Interviewer: The target is a ferroxidase from a fungus of uncertain classification: MSIGEYHQCSDETLDLIVENLEAIGDETEIDGFDVEYSQGVMTLKLGAHGTYVINKQPPNQQIWLSSPKSGPKRYDYDKESNKWFYHRDNHTLDGLLNEELSEALGQPIDVLAH

The starting nanobody is: QLQLVESGGGLVQAGGSLRLSCTASGSAYAMGWFRQGPGKEREFVASISLSDGSTYYVDSVKGRFTISRDNAKNTLYLQMNSLKSEDTAVYYCAALDPSSPYLRAHWGKGTRVTVSS

The predicted pose of the binder on its target:
Amino acid sequence: MSIGEYHQCSDETLDLIVENLEAIGDETEIDGFDVEYSQGVMTLKLGAHGTYVINKQPPNQQIWLSSPKSGPKRYDYDKESNKWFYHRDNHTLDGLLNEELSEALGQPIDVLAH
Amino acid sequence: QLQLVESGGGLVQAGGSLRLSCTASGSAYAMGWFRQGPGKEREFVASISLSDGSTYYVDSVKGRFTISRDNAKNTLYLQMNSLKSEDTAVYYCAALDPSSPYLRAHWGKGTRVTVSS
């Protein structure tokens, strides 16, 4: 994948995730909910549930995640599915976030809803 | 407005099975089941993504419960096998309405499941 394609795909993914998390934050009653995104680094604070960090990693053409629940993950892009996959078990970035955030926030979550 | 109607709750013996249904009045982006047991907070049970069919379960129900959806009927199912007394709860259907601002979940009124030992 070209570096230009990497930035297009990763920016599209993270921009959408940020937009959806900001929308959820406007409606949530969870103390300490906060999402920030700047220069390829997203920080999602969930109060007592901890802090997620999600960042672009251009040298590896990856998206990196630090989850307070499940630990660090590094995702590779698959053009055929338009998804970011974890190589060990093929779960997706959005799948992990949807599962962990649905549990933490007590409602169905889809971070890639549009 | 999206509306959700649960059914299928009841009294069942431990080790038994029950199937919950939830019919949605319109399209949903994701759907799931949550439950609230006596003296407990509402907890996640299972969800399904309606875009790719991926399913997610809380660890305590993995291997015993199966979430599924019939898209033609806008109906969500929860097949509950090998039921335990700890599964006693009011079960709530929830759905993300894509037409709602901020992707708020809509909730059913719940259906009670009681597992007797």

Where do they meet?

Designer: Mainly at the target's helical stretches Asn20 to Glu27 and Asp94 to Glu103, and its Gly106 to His114 loop. Numbering is sequential along each chain. All structures and binding effects here are computed predictions, not measurements.

Interviewer: What does the first step, Gly32Phe + Ala94Trp, do?

Designer: Predicted affinity falls sharply. The binder's framework Gly32 has no steady contact, while Ala94, at the base of CDR3, rests on target Pro108. The variant has no reliable pose, perhaps because the large rings don't fit.

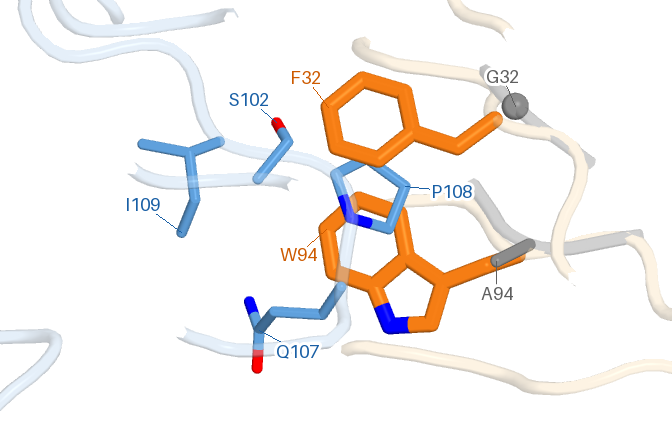
Gly32Phe + Ala94Trp on the earlier pose near target Gln107 and Pro108, with old side chains gray, new ones orange and target residues blue. The close-ups each come from a single predicted structure, whose polar contacts are dashed; the description keeps to bonds found in a majority of the models.

Interviewer: And Ala94Glu + Tyr102Leu?

Designer: It ranks far worse, with no dependable placement. Burying a carboxylate against target Pro108 could be costly, but the pair also removes the CDR3 tyrosine that meets target Glu27.

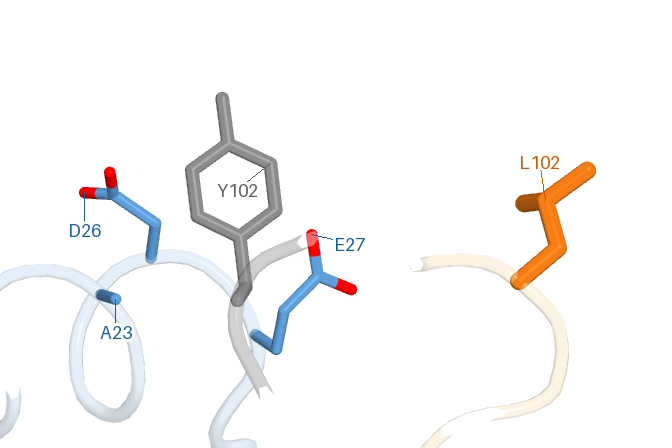
Tyr102Leu on the earlier pose, near target Ala23, Asp26 and Glu27.

Interviewer: What about Tyr102Arg?

Designer: Predicted affinity is essentially unchanged. Arginine leaves target Glu27 to hydrogen-bond with Asn20 and touch Ala113, apparently an even trade. The start remains the working design.

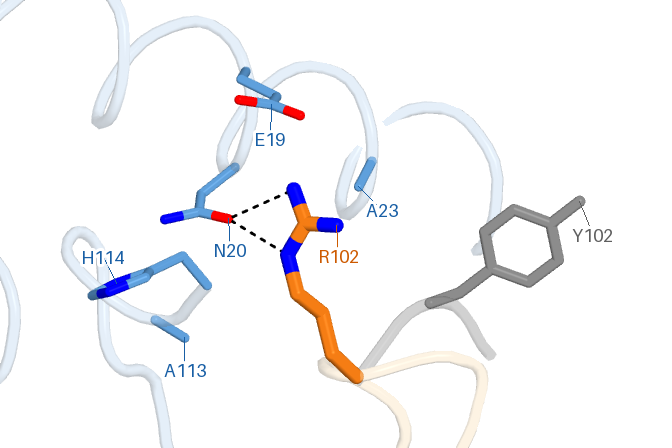
Tyr102Arg near target Asn20 and Ala113, with the old binder laid onto the new pose.

Interviewer: How does Tyr29Leu + Tyr56Asn fare?

Designer: It is predicted to weaken binding. Tyr29, in CDR1, lies against target Asp110 and Ala113 and hydrogen-bonds to the His114 backbone. Tyr56, just past CDR2, covers target Gly95 and Glu99. Without these rings the pose is uncertain, and either loss could be responsible.

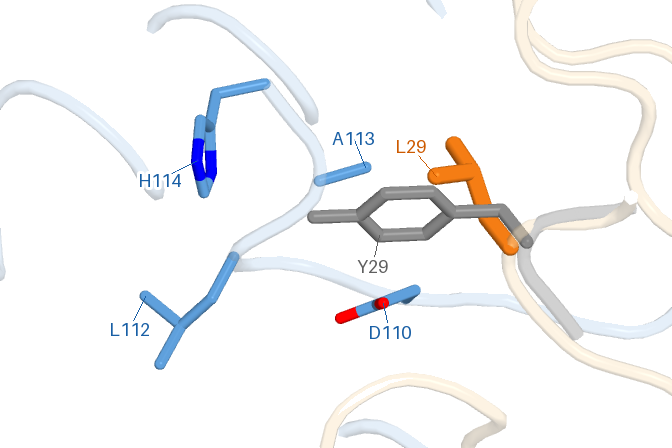
Tyr29Leu beside target Asp110, Ala113 and His114.

Interviewer: And Tyr56Arg by itself?

Designer: Predicted affinity decreases greatly, and no clear pose emerges. Although target Glu99 offers an opposite charge, a flat ring probably suits the helix surface at Gly95 better than a flexible chain.

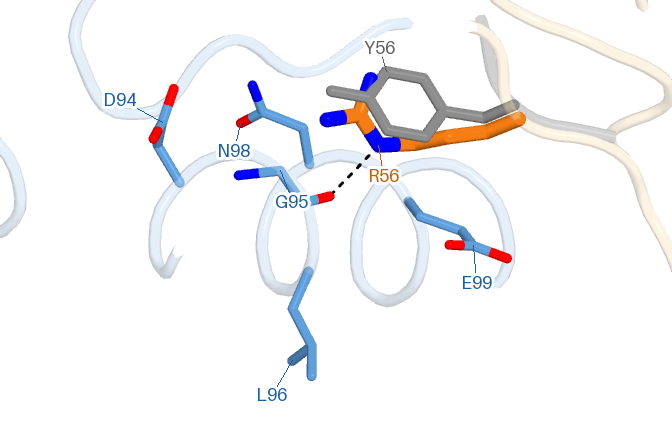
Tyr56Arg beside target Gly95, Asn98 and Glu99.

Interviewer: What happens with Ala105Ser, late in CDR3?

Designer: It ranks about level and isn't kept. Simple contact with target Gln107 becomes a hydrogen bond, which may only repay the cost of displacing water.

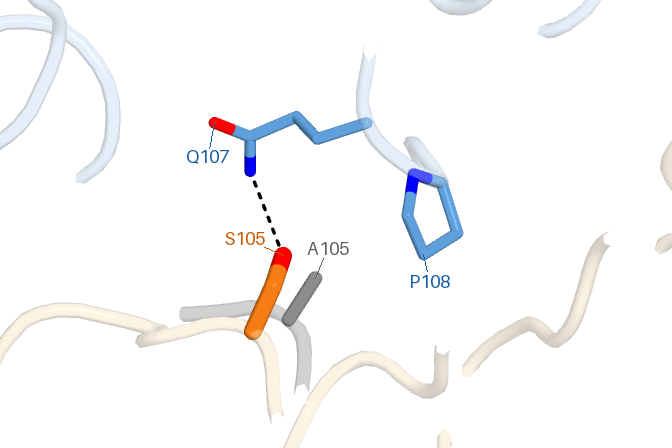
Ala105Ser beside target Gln107 and Pro108.

Interviewer: And Tyr29Phe + Tyr102Thr?

Designer: Predicted affinity holds steady, so the working design stays. Phenylalanine loses the bond to target His114 but lies against it and Ala113, while threonine still meets target Glu27. Neither the hydroxyl at 29 nor the ring at 102 seems essential.

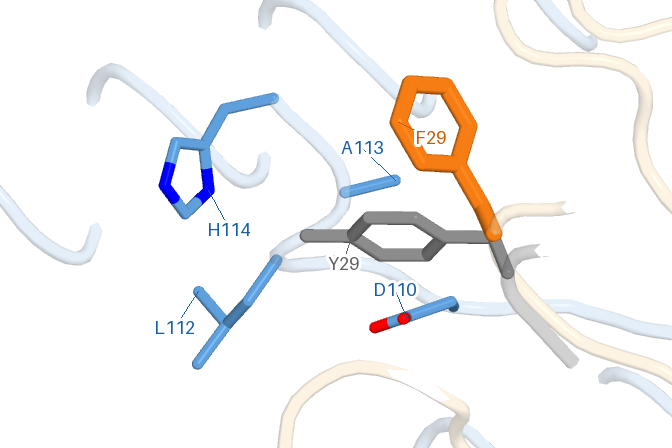
Tyr29Phe beside target Ala113 and His114.

Interviewer: What comes of Ser49Arg + Leu103Gln?

Designer: Predicted affinity rises greatly, and this becomes the working design. In CDR2, Ser49 has no lasting contact, whereas arginine forms a salt bridge with target Asp110, despite the target's positive Lys83 nearby.

In CDR3, Leu103 only rests against target Asn20 and Ala113. Glutamine hydrogen-bonds to Asn20 and the Asp110 backbone, touches Ile24, and bonds through its own backbone to Gln107. Its amide plausibly satisfies polar groups that leucine cannot. Binder Leu96 and Tyr102 lose their contacts with Asp110 and Glu27, respectively. The substitutions come together, so the credit belongs to the pair.

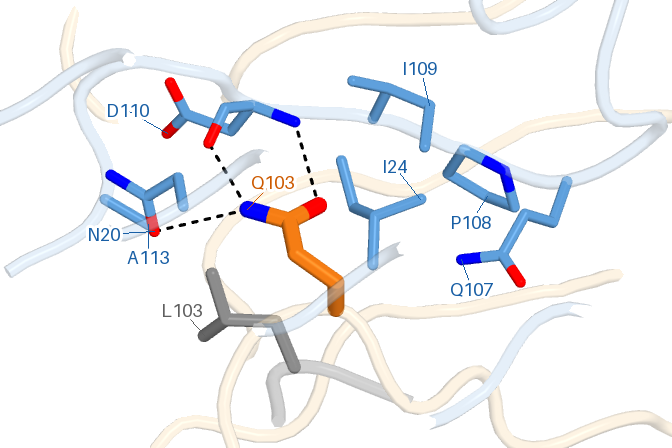
Leu103Gln among target Asn20, Ile24, Gln107 and Asp110.

Interviewer: From there, what does Gln103Ser do?

Designer: It is computed to be strongly unfavorable. Serine loses glutamine's hydrogen bonds and only grazes target Glu27 and Gln107, while binder Leu96 leaves target Ile109. A new salt bridge from binder Arg104 to target Glu29 doesn't compensate. Serine is probably too short to link helix and loop.

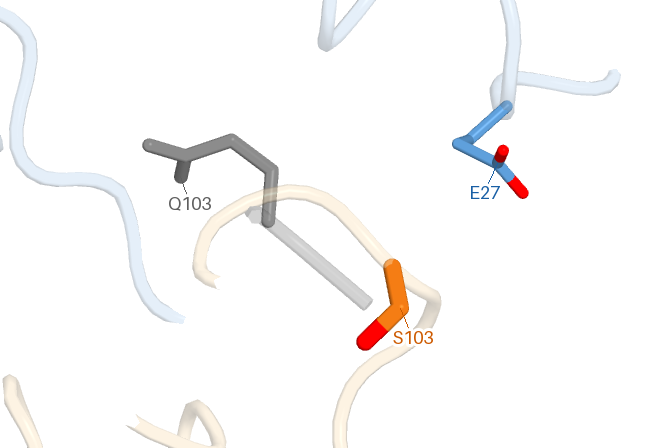
Gln103Ser near target Glu27, with the old binder laid onto the new pose.

Interviewer: And Ala105Ser in this background?

Designer: Predicted affinity increases, and serine joins the working design. The contact shifts from target Gln107 to Pro108. Binder Leu96 regains target Asp110, and Gln103 reaches target Ala23 while losing its backbone bond to Gln107. The benefit may come from the loop settling differently, which would explain why the same substitution is neutral with other neighbors.

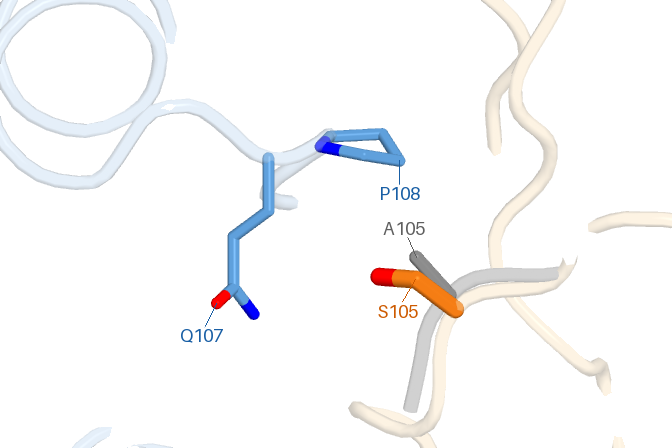
Ala105Ser next to target Gln107 and Pro108.

Interviewer: What about Tyr29Thr + Ser105Ala?

Designer: That ranks worse. Threonine merely brushes target Asp110, giving up Ala113 and His114. Alanine returns to target Gln107, and the contacts just gained by binder Leu96 and Gln103 disappear. Both changes may contribute.

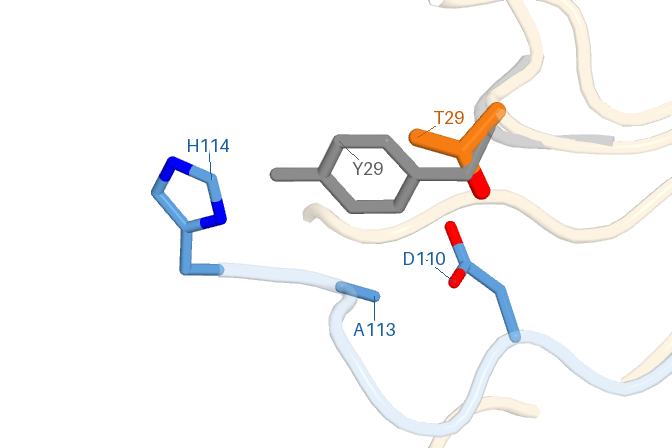
Tyr29Thr beside target Asp110, Ala113 and His114.

Interviewer: And Tyr56Phe + Ser105Asn?

Designer: The pair is predicted to weaken binding greatly, leaving the pose unresolved. In the working design, Tyr56 hydrogen-bonds to target Asn98, which phenylalanine's side chain cannot do. Asparagine might also crowd target Pro108, and this step can't separate the effects.

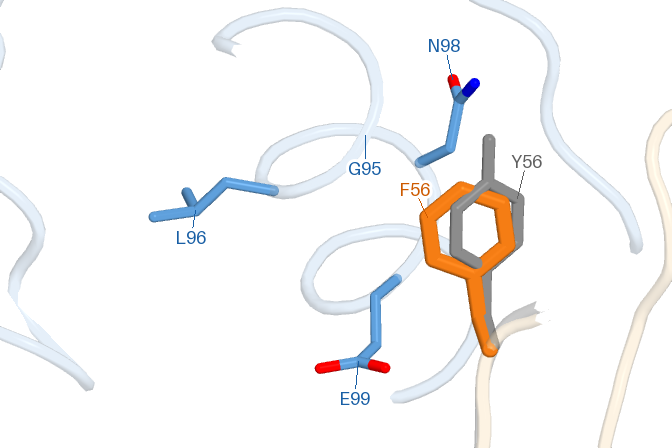
Tyr56Phe on the earlier pose, near target Gly95, Asn98 and Glu99.

Interviewer: How does Tyr102Asn + Gln103Asn compare?

Designer: It ranks far worse, without a trustworthy pose. Asparagine keeps the amide at 103 but is a carbon shorter, so it may fail to span target Asn20 and Asp110. Losing binder Tyr102, now against target His114, could matter too.

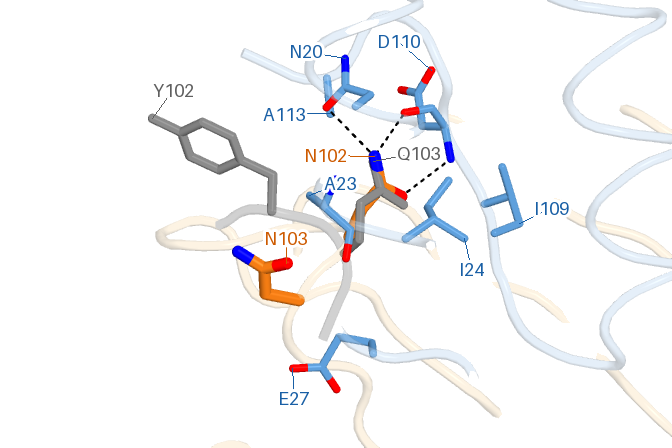
Tyr102Asn + Gln103Asn near target Asn20, Ile24 and Asp110.

Interviewer: What does Tyr29Ser do alone?

Designer: Predicted affinity falls steeply. The contacts with target Ala113 and His114 vanish, binder Leu96 leaves target Pro108 and Ile109, and Gln103 leaves target Ala23. The ring appears to support the surrounding interface as well as its own patch.

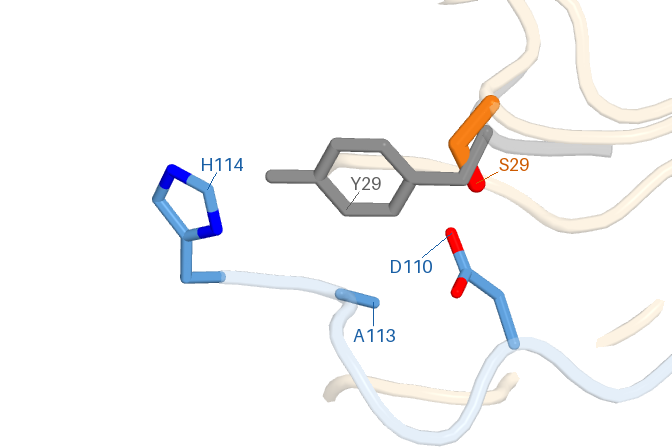
Tyr29Ser beside target Asp110, Ala113 and His114.

Interviewer: And Tyr56Arg on the present working design?

Designer: Again it is computed to be very unfavorable, with no settled pose. Arginine apparently cannot replace tyrosine's fit over target Gly95, Asn98 and Glu99.

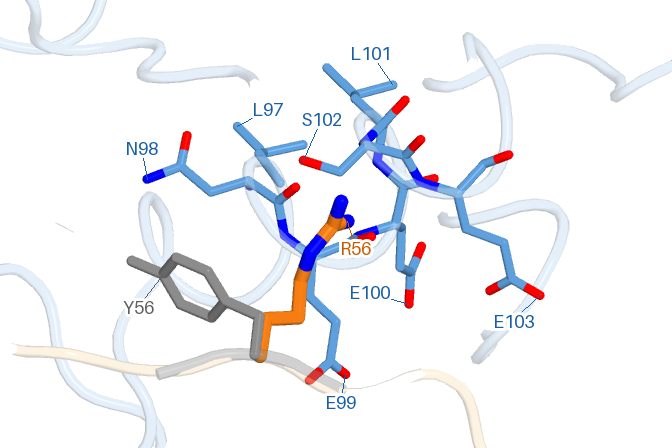
Tyr56Arg on the earlier pose, near target Asn98, Glu99 and Glu103.

Interviewer: What about Tyr56Lys?

Designer: Predicted affinity decreases sharply, and placement is again unreliable. Lysine also lacks the ring and hydroxyl, suggesting that shape and hydrogen bonding matter more here than matching the acidic helix's charge.

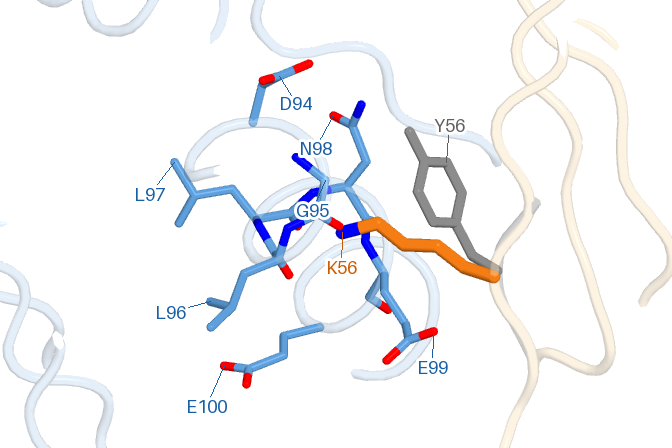
Tyr56Lys on the earlier pose, near target Asp94, Asn98 and Glu99.

Interviewer: And Ala30Ile, in CDR1?

Designer: The ranking hardly moves, and it isn't carried forward. Unlike alanine, isoleucine reaches target Pro108 and Ile109, and binder Arg49 gains a salt bridge to target Asp94. But binder Leu96 loses that same nonpolar patch, so one side chain seems to replace another.

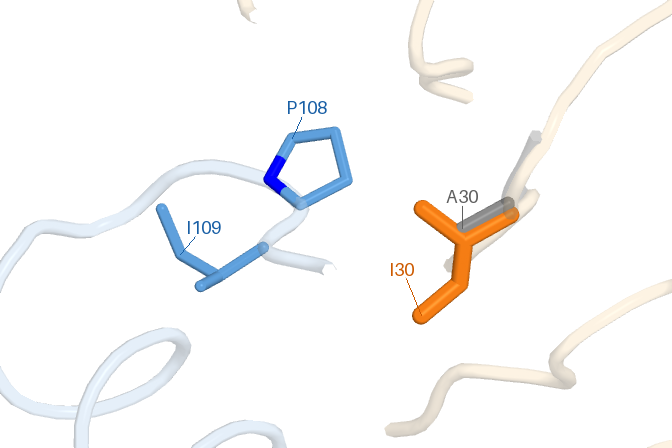
Ala30Ile beside target Pro108 and Ile109.

Interviewer: What follows from Arg49Tyr + Ala95Val?

Designer: A large fall in predicted affinity, with no convincing pose. Tyrosine cannot form the salt bridge to target Asp110, and valine adds bulk at the CDR3 base, where alanine just skims target Pro108. Either could explain it.

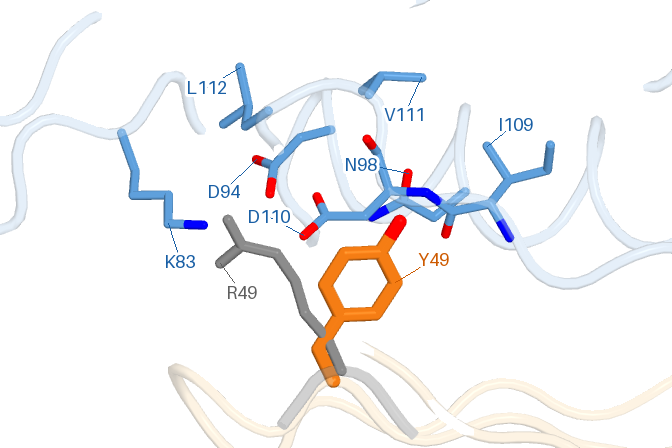
Arg49Tyr on the earlier pose, near target Lys83, Asp94 and Asp110.

Interviewer: And Ser105Lys?

Designer: It ranks far worse and can't be placed with confidence. Serine sits against target Pro108, where a long, charged chain probably lacks room.

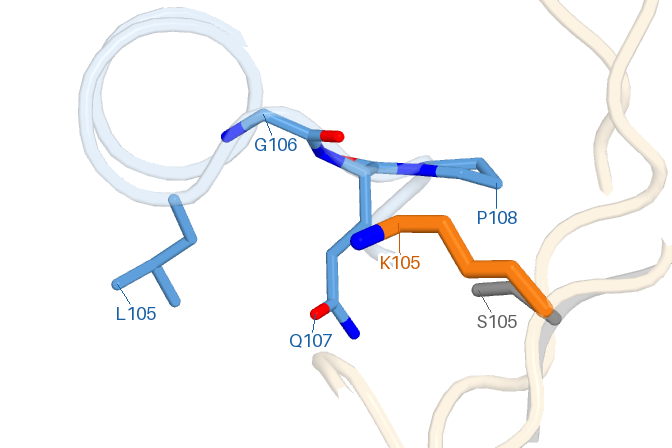
Ser105Lys on the earlier pose, near target Gly106, Gln107 and Pro108.

Interviewer: Which design is best overall?

Designer: Ser49Arg + Leu103Gln + Ala105Ser, which ranks far better than the start and has a confidently predicted interface: QLQLVESGGGLVQAGGSLRLSCTASGSAYAMGWFRQGPGKEREFVASIRLSDGSTYYVDSVKGRFTISRDNAKNTLYLQMNSLKSEDTAVYYCAALDPSSPYQRSHWGKGTRVTVSS

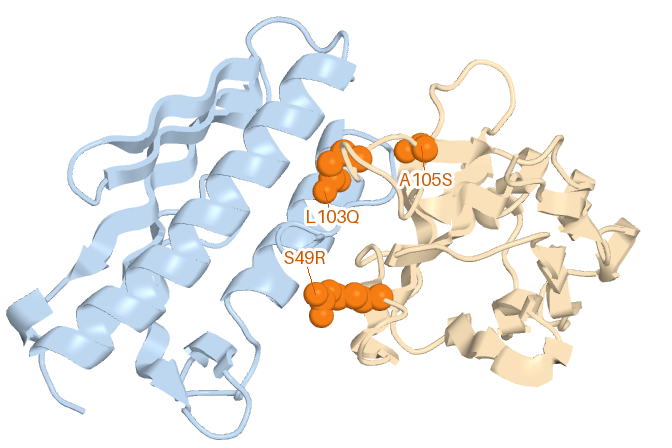
The final complex, with the target pale blue, the binder pale orange and Ser49Arg + Leu103Gln + Ala105Ser as orange spheres.

Interviewer: So what does this target want from a binder?

Designer: The predictions favor close packing around its Gly106 to Asp110 stretch, supplied by binder Phe34, Ala94, Leu96, Ser105 and Trp107. Around that, they favor long polar side chains: Arg49 pairing with target Asp110, and Gln103 linking target Asn20 to the Asp110 backbone. They also favor an aromatic ring at binder position 29, against target Ala113 and His114, and tyrosine at 56, against Gly95, Asn98 and Glu99.

Binder Phe44 meets target Ser102 and Glu103, and binder Asp52 and Lys62 form salt bridges with target Lys83 and Glu99, though no step tests these. Binder positions 30 and 102 tolerate some change. The predictions argue against shortening 103, small residues at 29 and positive charge at 56 or 105. On evidence from pairs only, they also discourage bulk at 32, 94 and 95, and charge at 94.